Mutational analysis of an antibody Fv against a bacterial tetratricopeptide repeat protein

The antibody covered a helical surface and the adjoining loop near the C-terminal end of the target sequence, which came from a bacterial tetratricopeptide repeat protein. Every structure and effect on binding described here was computed rather than measured.

Target: MYFPFVKAACLLFVLTLSHTPVLLGNGEVRRLLRAEVQLKNAKVYLRTGQPEKGLMLLNRSLAANPDSPESWYTRGLANFKLERHEEACQDWKKACQMEVNWCLGEEYSKAGKFCLSNETGSLE

Starting Fv: VH: EVQLVESGGGLVKPGGSLKLSCAASGFNFSQYFMSWVRQTPEKRLEWVAMINSANGKQYYPDSVKGRFTISRDNAKNTLYLQMSSLRSEDTAMYYCARNTMMLTLDYWGQGTLVTVSA VL: DIQMTQSPASQSASLGESVTITCLASQTISSRLAWYQQKPGKSPQLLIYAADNLADGVPSRFSGSGSGTKFSFKISSLQAEDFVSYYCQQYYTPYLTFGGGTKLEIK

Co-folded model of the target and the binder:
Amino acid sequence: MYFPFVKAACLLFVLTLSHTPVLLGNGEVRRLLRAEVQLKNAKVYLRTGQPEKGLMLLNRSLAANPDSPESWYTRGLANFKLERHEEACQDWKKACQMEVNWCLGEEYSKAGKFCLSNETGSLE
Amino acid sequence: EVQLVESGGGLVKPGGSLKLSCAASGFNFSQYFMSWVRQTPEKRLEWVAMINSANGKQYYPDSVKGRFTISRDNAKNTLYLQMSSLRSEDTAMYYCARNTMMLTLDYWGQGTLVTVSA
Amino acid sequence: DIQMTQSPASQSASLGESVTITCLASQTISSRLAWYQQKPGKSPQLLIYAADNLADGVPSRFSGSGSGTKFSFKISSLQAEDFVSYYCQQYYTPYLTFGGGTKLEIK
């Protein structure tokens, strides 16, 4: 994909948040914008049936920004599409614990049979 | 096995206060959202509080907001409900319940009775 | 506030029959509906989540269906232990609400 396009998207994001403090260092801003771009591209991979590529980007996105409930939720979806159900449930649990609305994701509710089964016993 | 044991119910006059406890065992308590649900004498079920497992954010319906406070002590595996400004319509069996990751309620305690009467 | 209207409030039936209980939501709740069973003197137990998924250990004679605003709960081939109370509950938002309940009585 076009390298300047990624930078332009990051710049627009920064400019549209003019009320955000400019005190963030350039390295931190680049890291957070990279994580956001990686999340957006991973969602495209998931929609187009490429969950392995999506998972790879989500691992990078979460390494750059672990404080994104949407990234955790989306990795849960990627892991679920790859039939990695335990990993999916752990990722969805993380997103849910960060913000309650992510407990209510539509994709997770369809997969809830597996995740609820893991919660019903003392399996630890 | 998952166990939830409520205590602290009793008779209290209108305007009074009461604190309920719920002892949890058999699961990793700190990992679960927890709720209080009450059942009125008419057998209606009403959810009255929920607390987030990680950040402690609290949720209440309007009927008890400002009068009830849910809290938890993860070190003691204990859930609490502080009730104040009690009214006769707060008379109910109070259940401690564990939220699943979908916020359904998969395990419930036996309940503790709260009676609010003059 | 999402209101759940459960009907009937009471239902009589014989062993071996089938019964259906209905819940109506005041707005769409997608498929985020649960069903609970409550035996006399006991706390409720989760039977069904996501409208049609049986919780672990729940007998297959129980089933659920529906989406949007109208939901049904069915018990096929009623057993003696099934003549107890049932409640629906929405979890479309974190502010959970229950239906009014249905007491199932043996004829």

Numbering runs sequentially along each chain. In the starting model, heavy Phe33, Tyr59 and Leu103 and light Pro94 surrounded target Val100, while heavy Thr100, Met101 and Met102 of CDR-H3 lay along the stretch from target Tyr108 to Glu119. Each round mutated the best design so far, the incumbent, and was judged against it.

In round 1, heavy Tyr59 to Arg in CDR-H2 was predicted to be damaging. Both side chains rested against target Val100, so no lost contact explained the result, although an aromatic ring may suit a nonpolar valine better than a flexible, charged chain does. Tyr59 was retained.

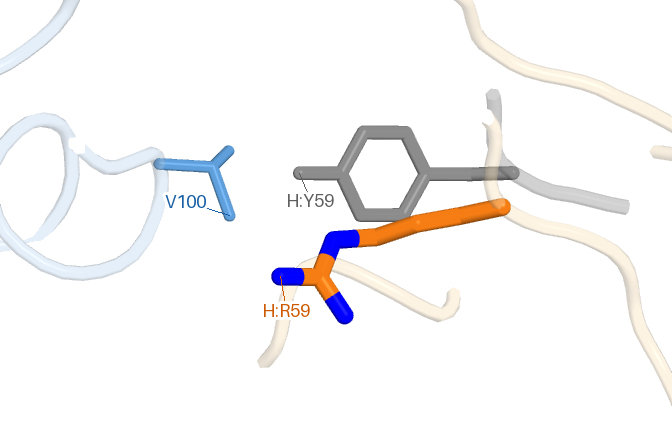
Heavy Tyr59 to Arg beside target Val100, with the old side chain gray, the new one orange and the target blue. Dashes in these pictures mark polar contacts in a single prediction; the text follows the consensus of the predictions, so the two can differ.

Round 2 changed heavy Phe33 to Tyr in CDR-H1, which was predicted to be advantageous. The ring stayed against target Cys96, Val100 and Cys103, gave up Gln97, and gained hydrogen bonds to the backbone of Cys96 and Val100. The added hydroxyl probably satisfied backbone groups bordering this nonpolar patch. Elsewhere, light Arg32 formed a salt bridge with target Glu106. This design became the incumbent.

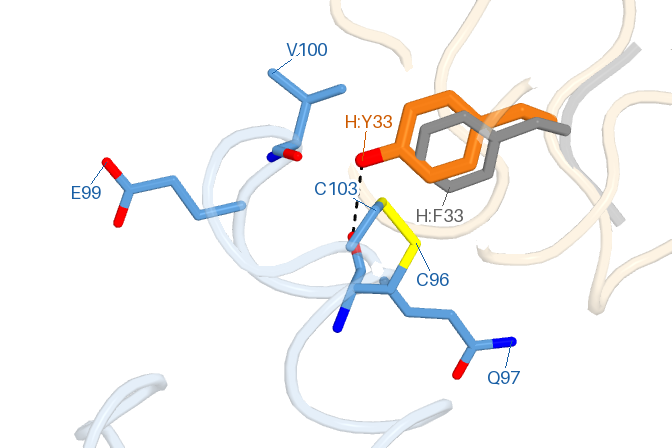
Heavy Phe33 to Tyr, with target Cys96, Gln97, Val100 and Cys103.

Round 3 combined heavy Ala54 to Lys in CDR-H2 with light Ala50 to Tyr in CDR-L2, a pair predicted to be advantageous. The alanines had scarcely reached the target. Lys54 now leaned on target Gln97, while Tyr50 hydrogen-bonded to target Glu106 and covered Ser109 and Lys110. Either larger side chain may have helped by filling unused space, and both were carried forward.

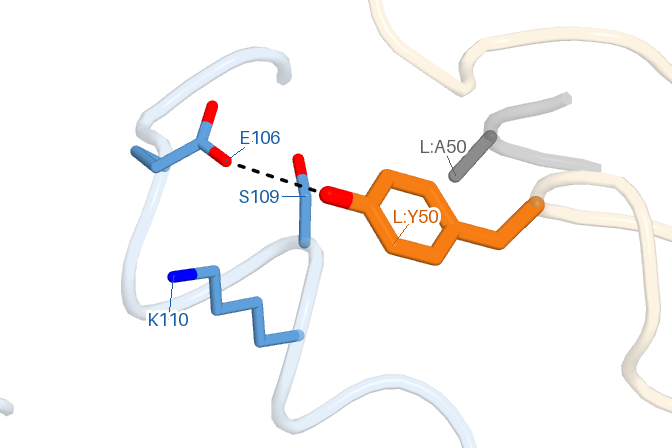
Light Ala50 to Tyr, with target Glu106, Ser109 and Lys110.

Heavy Gln31 to His in CDR-H1 and heavy Thr100 to Met in CDR-H3, tested together in round 4, were predicted to be damaging. His31 kept a backbone hydrogen bond to target Gln97 but lost the one made by the glutamine side chain. Met100 touched target Leu116 as threonine had, while neighbouring heavy Met101 lost its backbone hydrogen bond to target Tyr108. Either loss could have mattered, and neither mutation was kept.

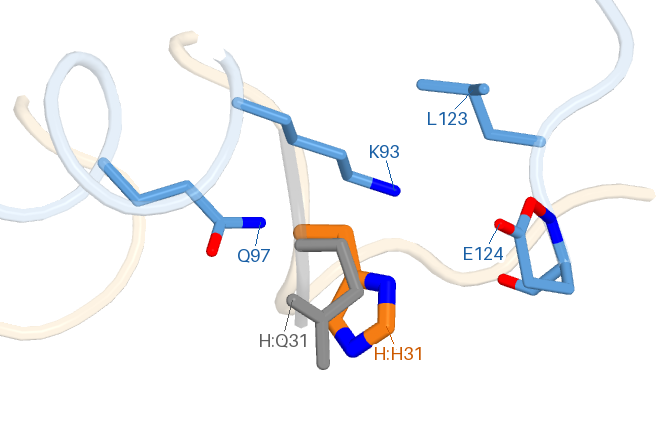
Heavy Gln31 to His, with target Lys93 and Gln97.

In round 5, heavy Asp106 to Gly in CDR-H3 with light Tyr92 to Asn in CDR-L3 was predicted to be advantageous. Asp106 had sat close to the likewise negative target Glu119. In the variant, heavy Thr100 and Tyr107 settled against that glutamate, and the heavy Met101 backbone hydrogen-bonded to it. Light residue 92 only grazed target Leu104 in either form. Relief of charge repulsion seemed the likelier cause, although it was not tested alone. Both mutations entered the incumbent.

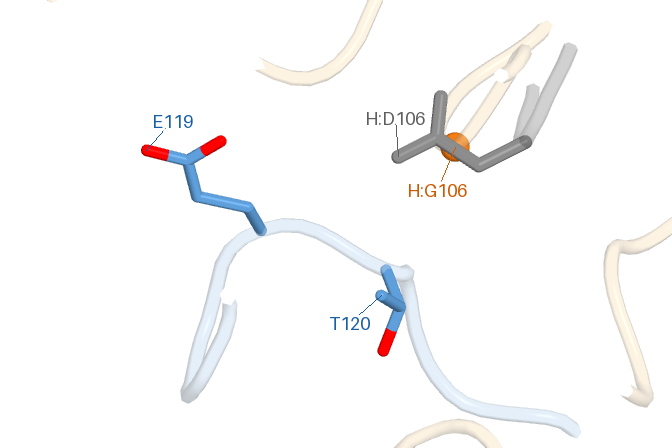
Heavy Asp106 to Gly, with target Glu119 and Thr120.

Round 6 paired heavy Tyr32 to His in CDR-H1 with light Tyr91 to Met in CDR-L3, and the predicted effect was damaging. Neither tyrosine had made much contact, so their own interactions offered little explanation. Hydrogen bonds from light Tyr49 to target Gly112 and from light Asp56 to target Thr120 disappeared, suggesting an indirect effect. The incumbent stood.

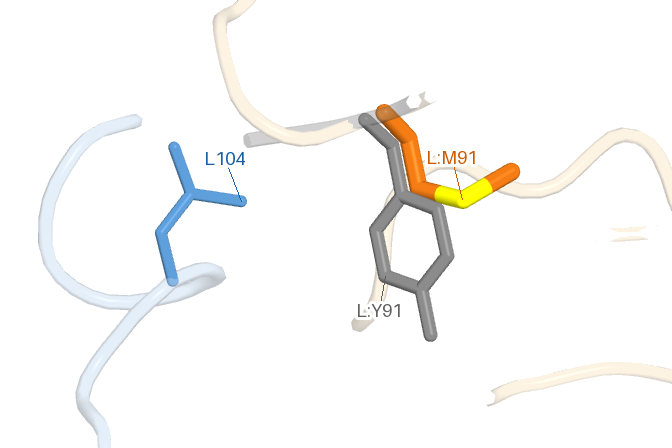
Light Tyr91 to Met, with target Leu104.

For round 7, heavy Thr100 to Ile and light Asp56 to Leu in CDR-L2 were jointly predicted to be severely damaging. Ile100 preserved the contacts with target Leu116 and Glu119, although those of heavy Met101 were rearranged. Leu56 kept a backbone hydrogen bond to target Thr120 but could not replace the carboxylate's bonds to Asn118 and Thr120. A nonpolar side chain plausibly suited this polar loop poorly, but the mutations' effects were not separated. Both were discarded.

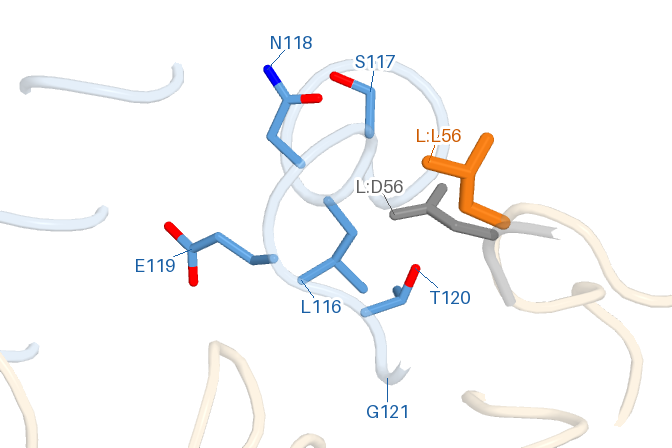
Light Asp56 to Leu, with the target loop from Leu116 to Gly121.

Heavy Met102 to Leu, the sole mutation of round 8, was predicted to be damaging. Methionine had stretched across target Tyr108, Ser109, Gly112 and Leu116, whereas leucine reached only Tyr108 and Leu116. The unbranched chain probably fitted better into the shallow space over the helical glycine. Light Asp56 also lost its hydrogen bonds to target Thr120. Methionine was retained.

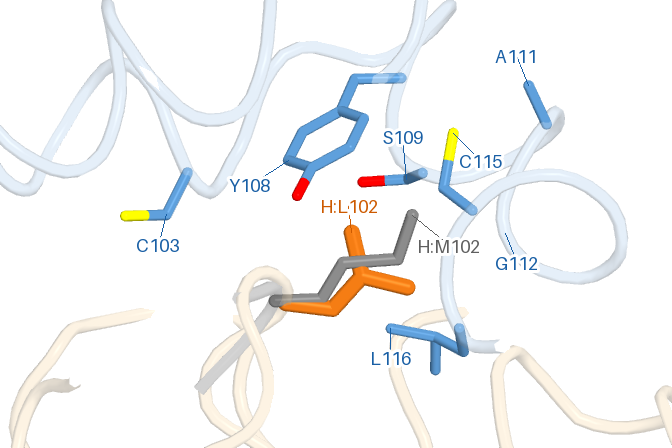
Heavy Met102 to Leu, with target Tyr108, Ser109, Gly112 and Leu116.

Round 9 introduced heavy Asn55 to Trp in CDR-H2 and light Ala55 to His in CDR-L2, which together were predicted to be damaging. Both added contacts: the tryptophan lay against target Met98 and hydrogen-bonded to its backbone, and the histidine bonded to target Thr120 and Gly121. However, light Tyr49 left target Thr120, and light Asp56 lost bonds to target Asn118 and Thr120. These losses may have outweighed the gains, and the pair was dropped.

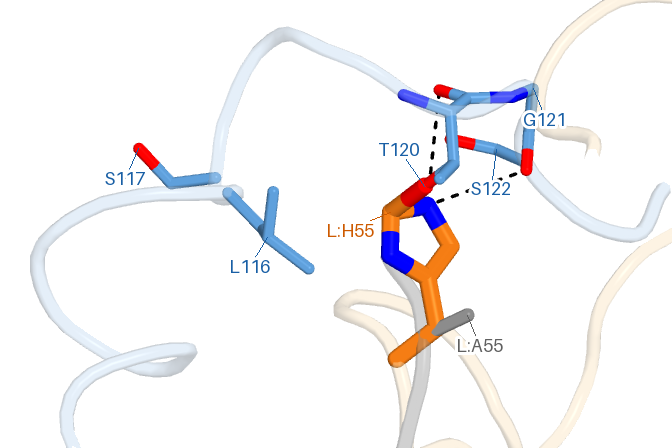
Light Ala55 to His, with target Thr120, Gly121 and Ser122.

In round 10, heavy Ser53 to Tyr in CDR-H2 plus heavy Tyr107 to Phe in CDR-H3 was predicted to be damaging. Tyr53 made fuller contact with target Gln97, but heavy Gln31 and Met101 lost their hold on that residue, perhaps through crowding. Phe107 kept target Glu119 and Gly121 and added Thr120, which light Tyr49 relinquished. Neither mutation could be singled out, and the incumbent was unchanged.

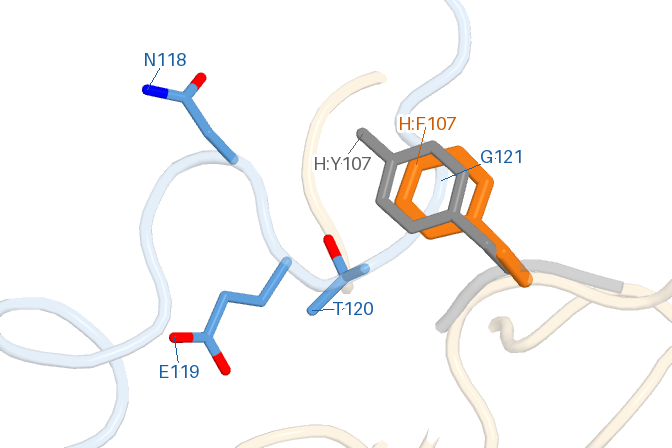
Heavy Tyr107 to Phe, with target Glu119, Thr120 and Gly121.

Round 11 tested heavy Met102 to Ile with heavy Tyr107 to Asn, a combination predicted to be damaging. Like leucine, isoleucine missed target Ser109 and Gly112, consistent with a preference for an unbranched chain. The smaller Asn107 also largely withdrew from target Glu119 and Gly121, so either mutation could have contributed. Neither was adopted.

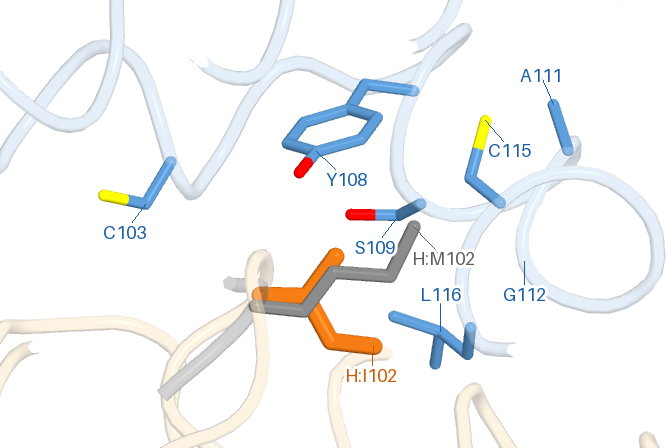
Heavy Met102 to Ile, with target Tyr108, Ser109, Gly112 and Leu116.

Heavy Tyr33 to Arg and heavy Tyr59 to Arg, combined in round 12, were predicted to be strongly damaging. Arg33 still bonded to the target Cys96 backbone and touched Val100, but lost the hydrogen bond to Val100 and the ring's contacts with Cys96 and Cys103. Arg59 remained against target Val100. Because it had been unfavorable alone, the penalty could not be assigned wholly to Arg33. Both tyrosines stayed.

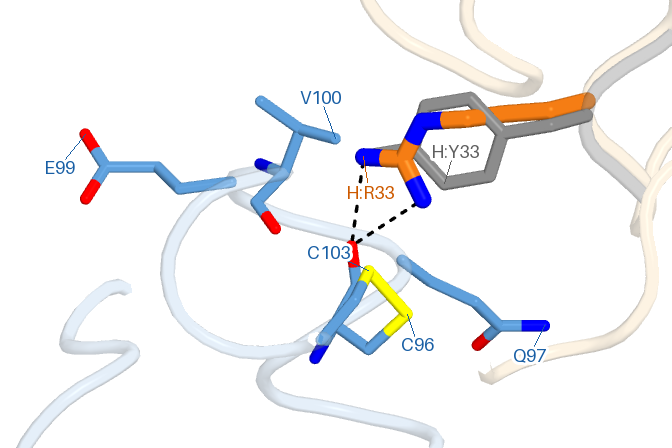
Heavy Tyr33 to Arg, with target Cys96, Val100 and Cys103.

In round 13, heavy Met101 to Ser was predicted to be tolerated, with an essentially neutral effect. Serine kept the contact with target Lys93 and the backbone hydrogen bonds to Tyr108 and Glu119. It traded packing against target Gln97 and Glu119 for side-chain hydrogen bonds to Tyr108 and Glu119, apparently an even exchange. With no clear gain, the incumbent kept methionine.

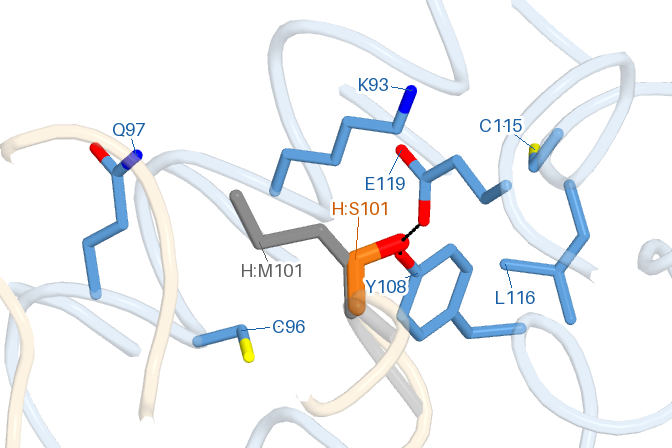
Heavy Met101 to Ser, with target Lys93, Gln97, Tyr108 and Glu119.

Round 14 joined light Tyr50 to His with light Pro94 to Thr in CDR-L3, and the result was predicted to be damaging. His50 touched target Ser109 but lost Lys110 and the hydrogen bond to Glu106, whose salt bridge with light Arg32 also vanished. Thr94 met target Val100 as proline had. Histidine's shorter reach was a plausible cause, though loss of proline's rigidity could not be excluded. The pair was set aside.

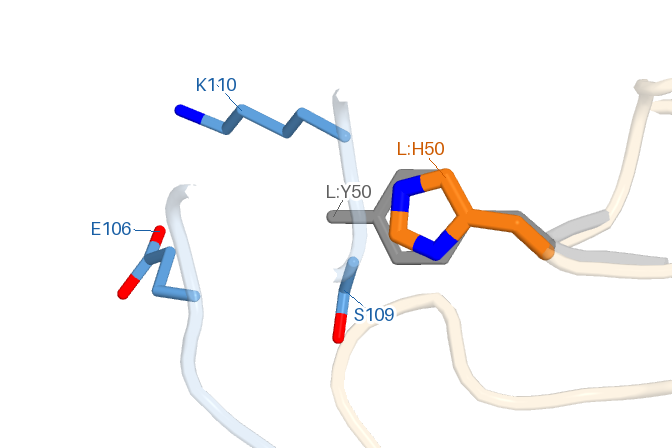
Light Tyr50 to His, with target Glu106, Ser109 and Lys110.

The best design overall was that of round 5, carrying heavy Tyr33, Lys54 and Gly106 and light Tyr50 and Asn92. It was predicted to bind far better than the starting Fv, and its interface was modelled with confidence.

Final Fv: VH: EVQLVESGGGLVKPGGSLKLSCAASGFNFSQYYMSWVRQTPEKRLEWVAMINSKNGKQYYPDSVKGRFTISRDNAKNTLYLQMSSLRSEDTAMYYCARNTMMLTLGYWGQGTLVTVSA VL: DIQMTQSPASQSASLGESVTITCLASQTISSRLAWYQQKPGKSPQLLIYYADNLADGVPSRFSGSGSGTKFSFKISSLQAEDFVSYYCQQYNTPYLTFGGGTKLEIK

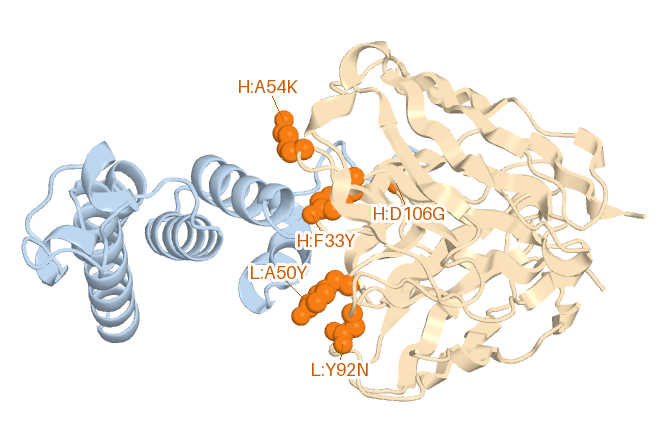
The final complex, with the target pale blue, the binder pale orange and side chains that differ from the start as orange spheres.

Against the target's helical surface, the predictions favored tyrosines that combined packing with hydrogen bonding: heavy Tyr33 at target Cys96 and Val100 and, on evidence from paired mutations, light Tyr50 at target Glu106. They also favored an aromatic ring at heavy 59 and unbranched methionine at heavy 102, while heavy 101 accepted methionine or serine. Along the target loop, the preferred designs kept a hydrogen-bonding aspartate at light 56 and had no negative charge at heavy 106, near target Glu119. The predictions argued against arginine around target Val100, branched side chains over target Gly112 and, more tentatively, bulky additions that gained contacts at the expense of existing hydrogen bonds.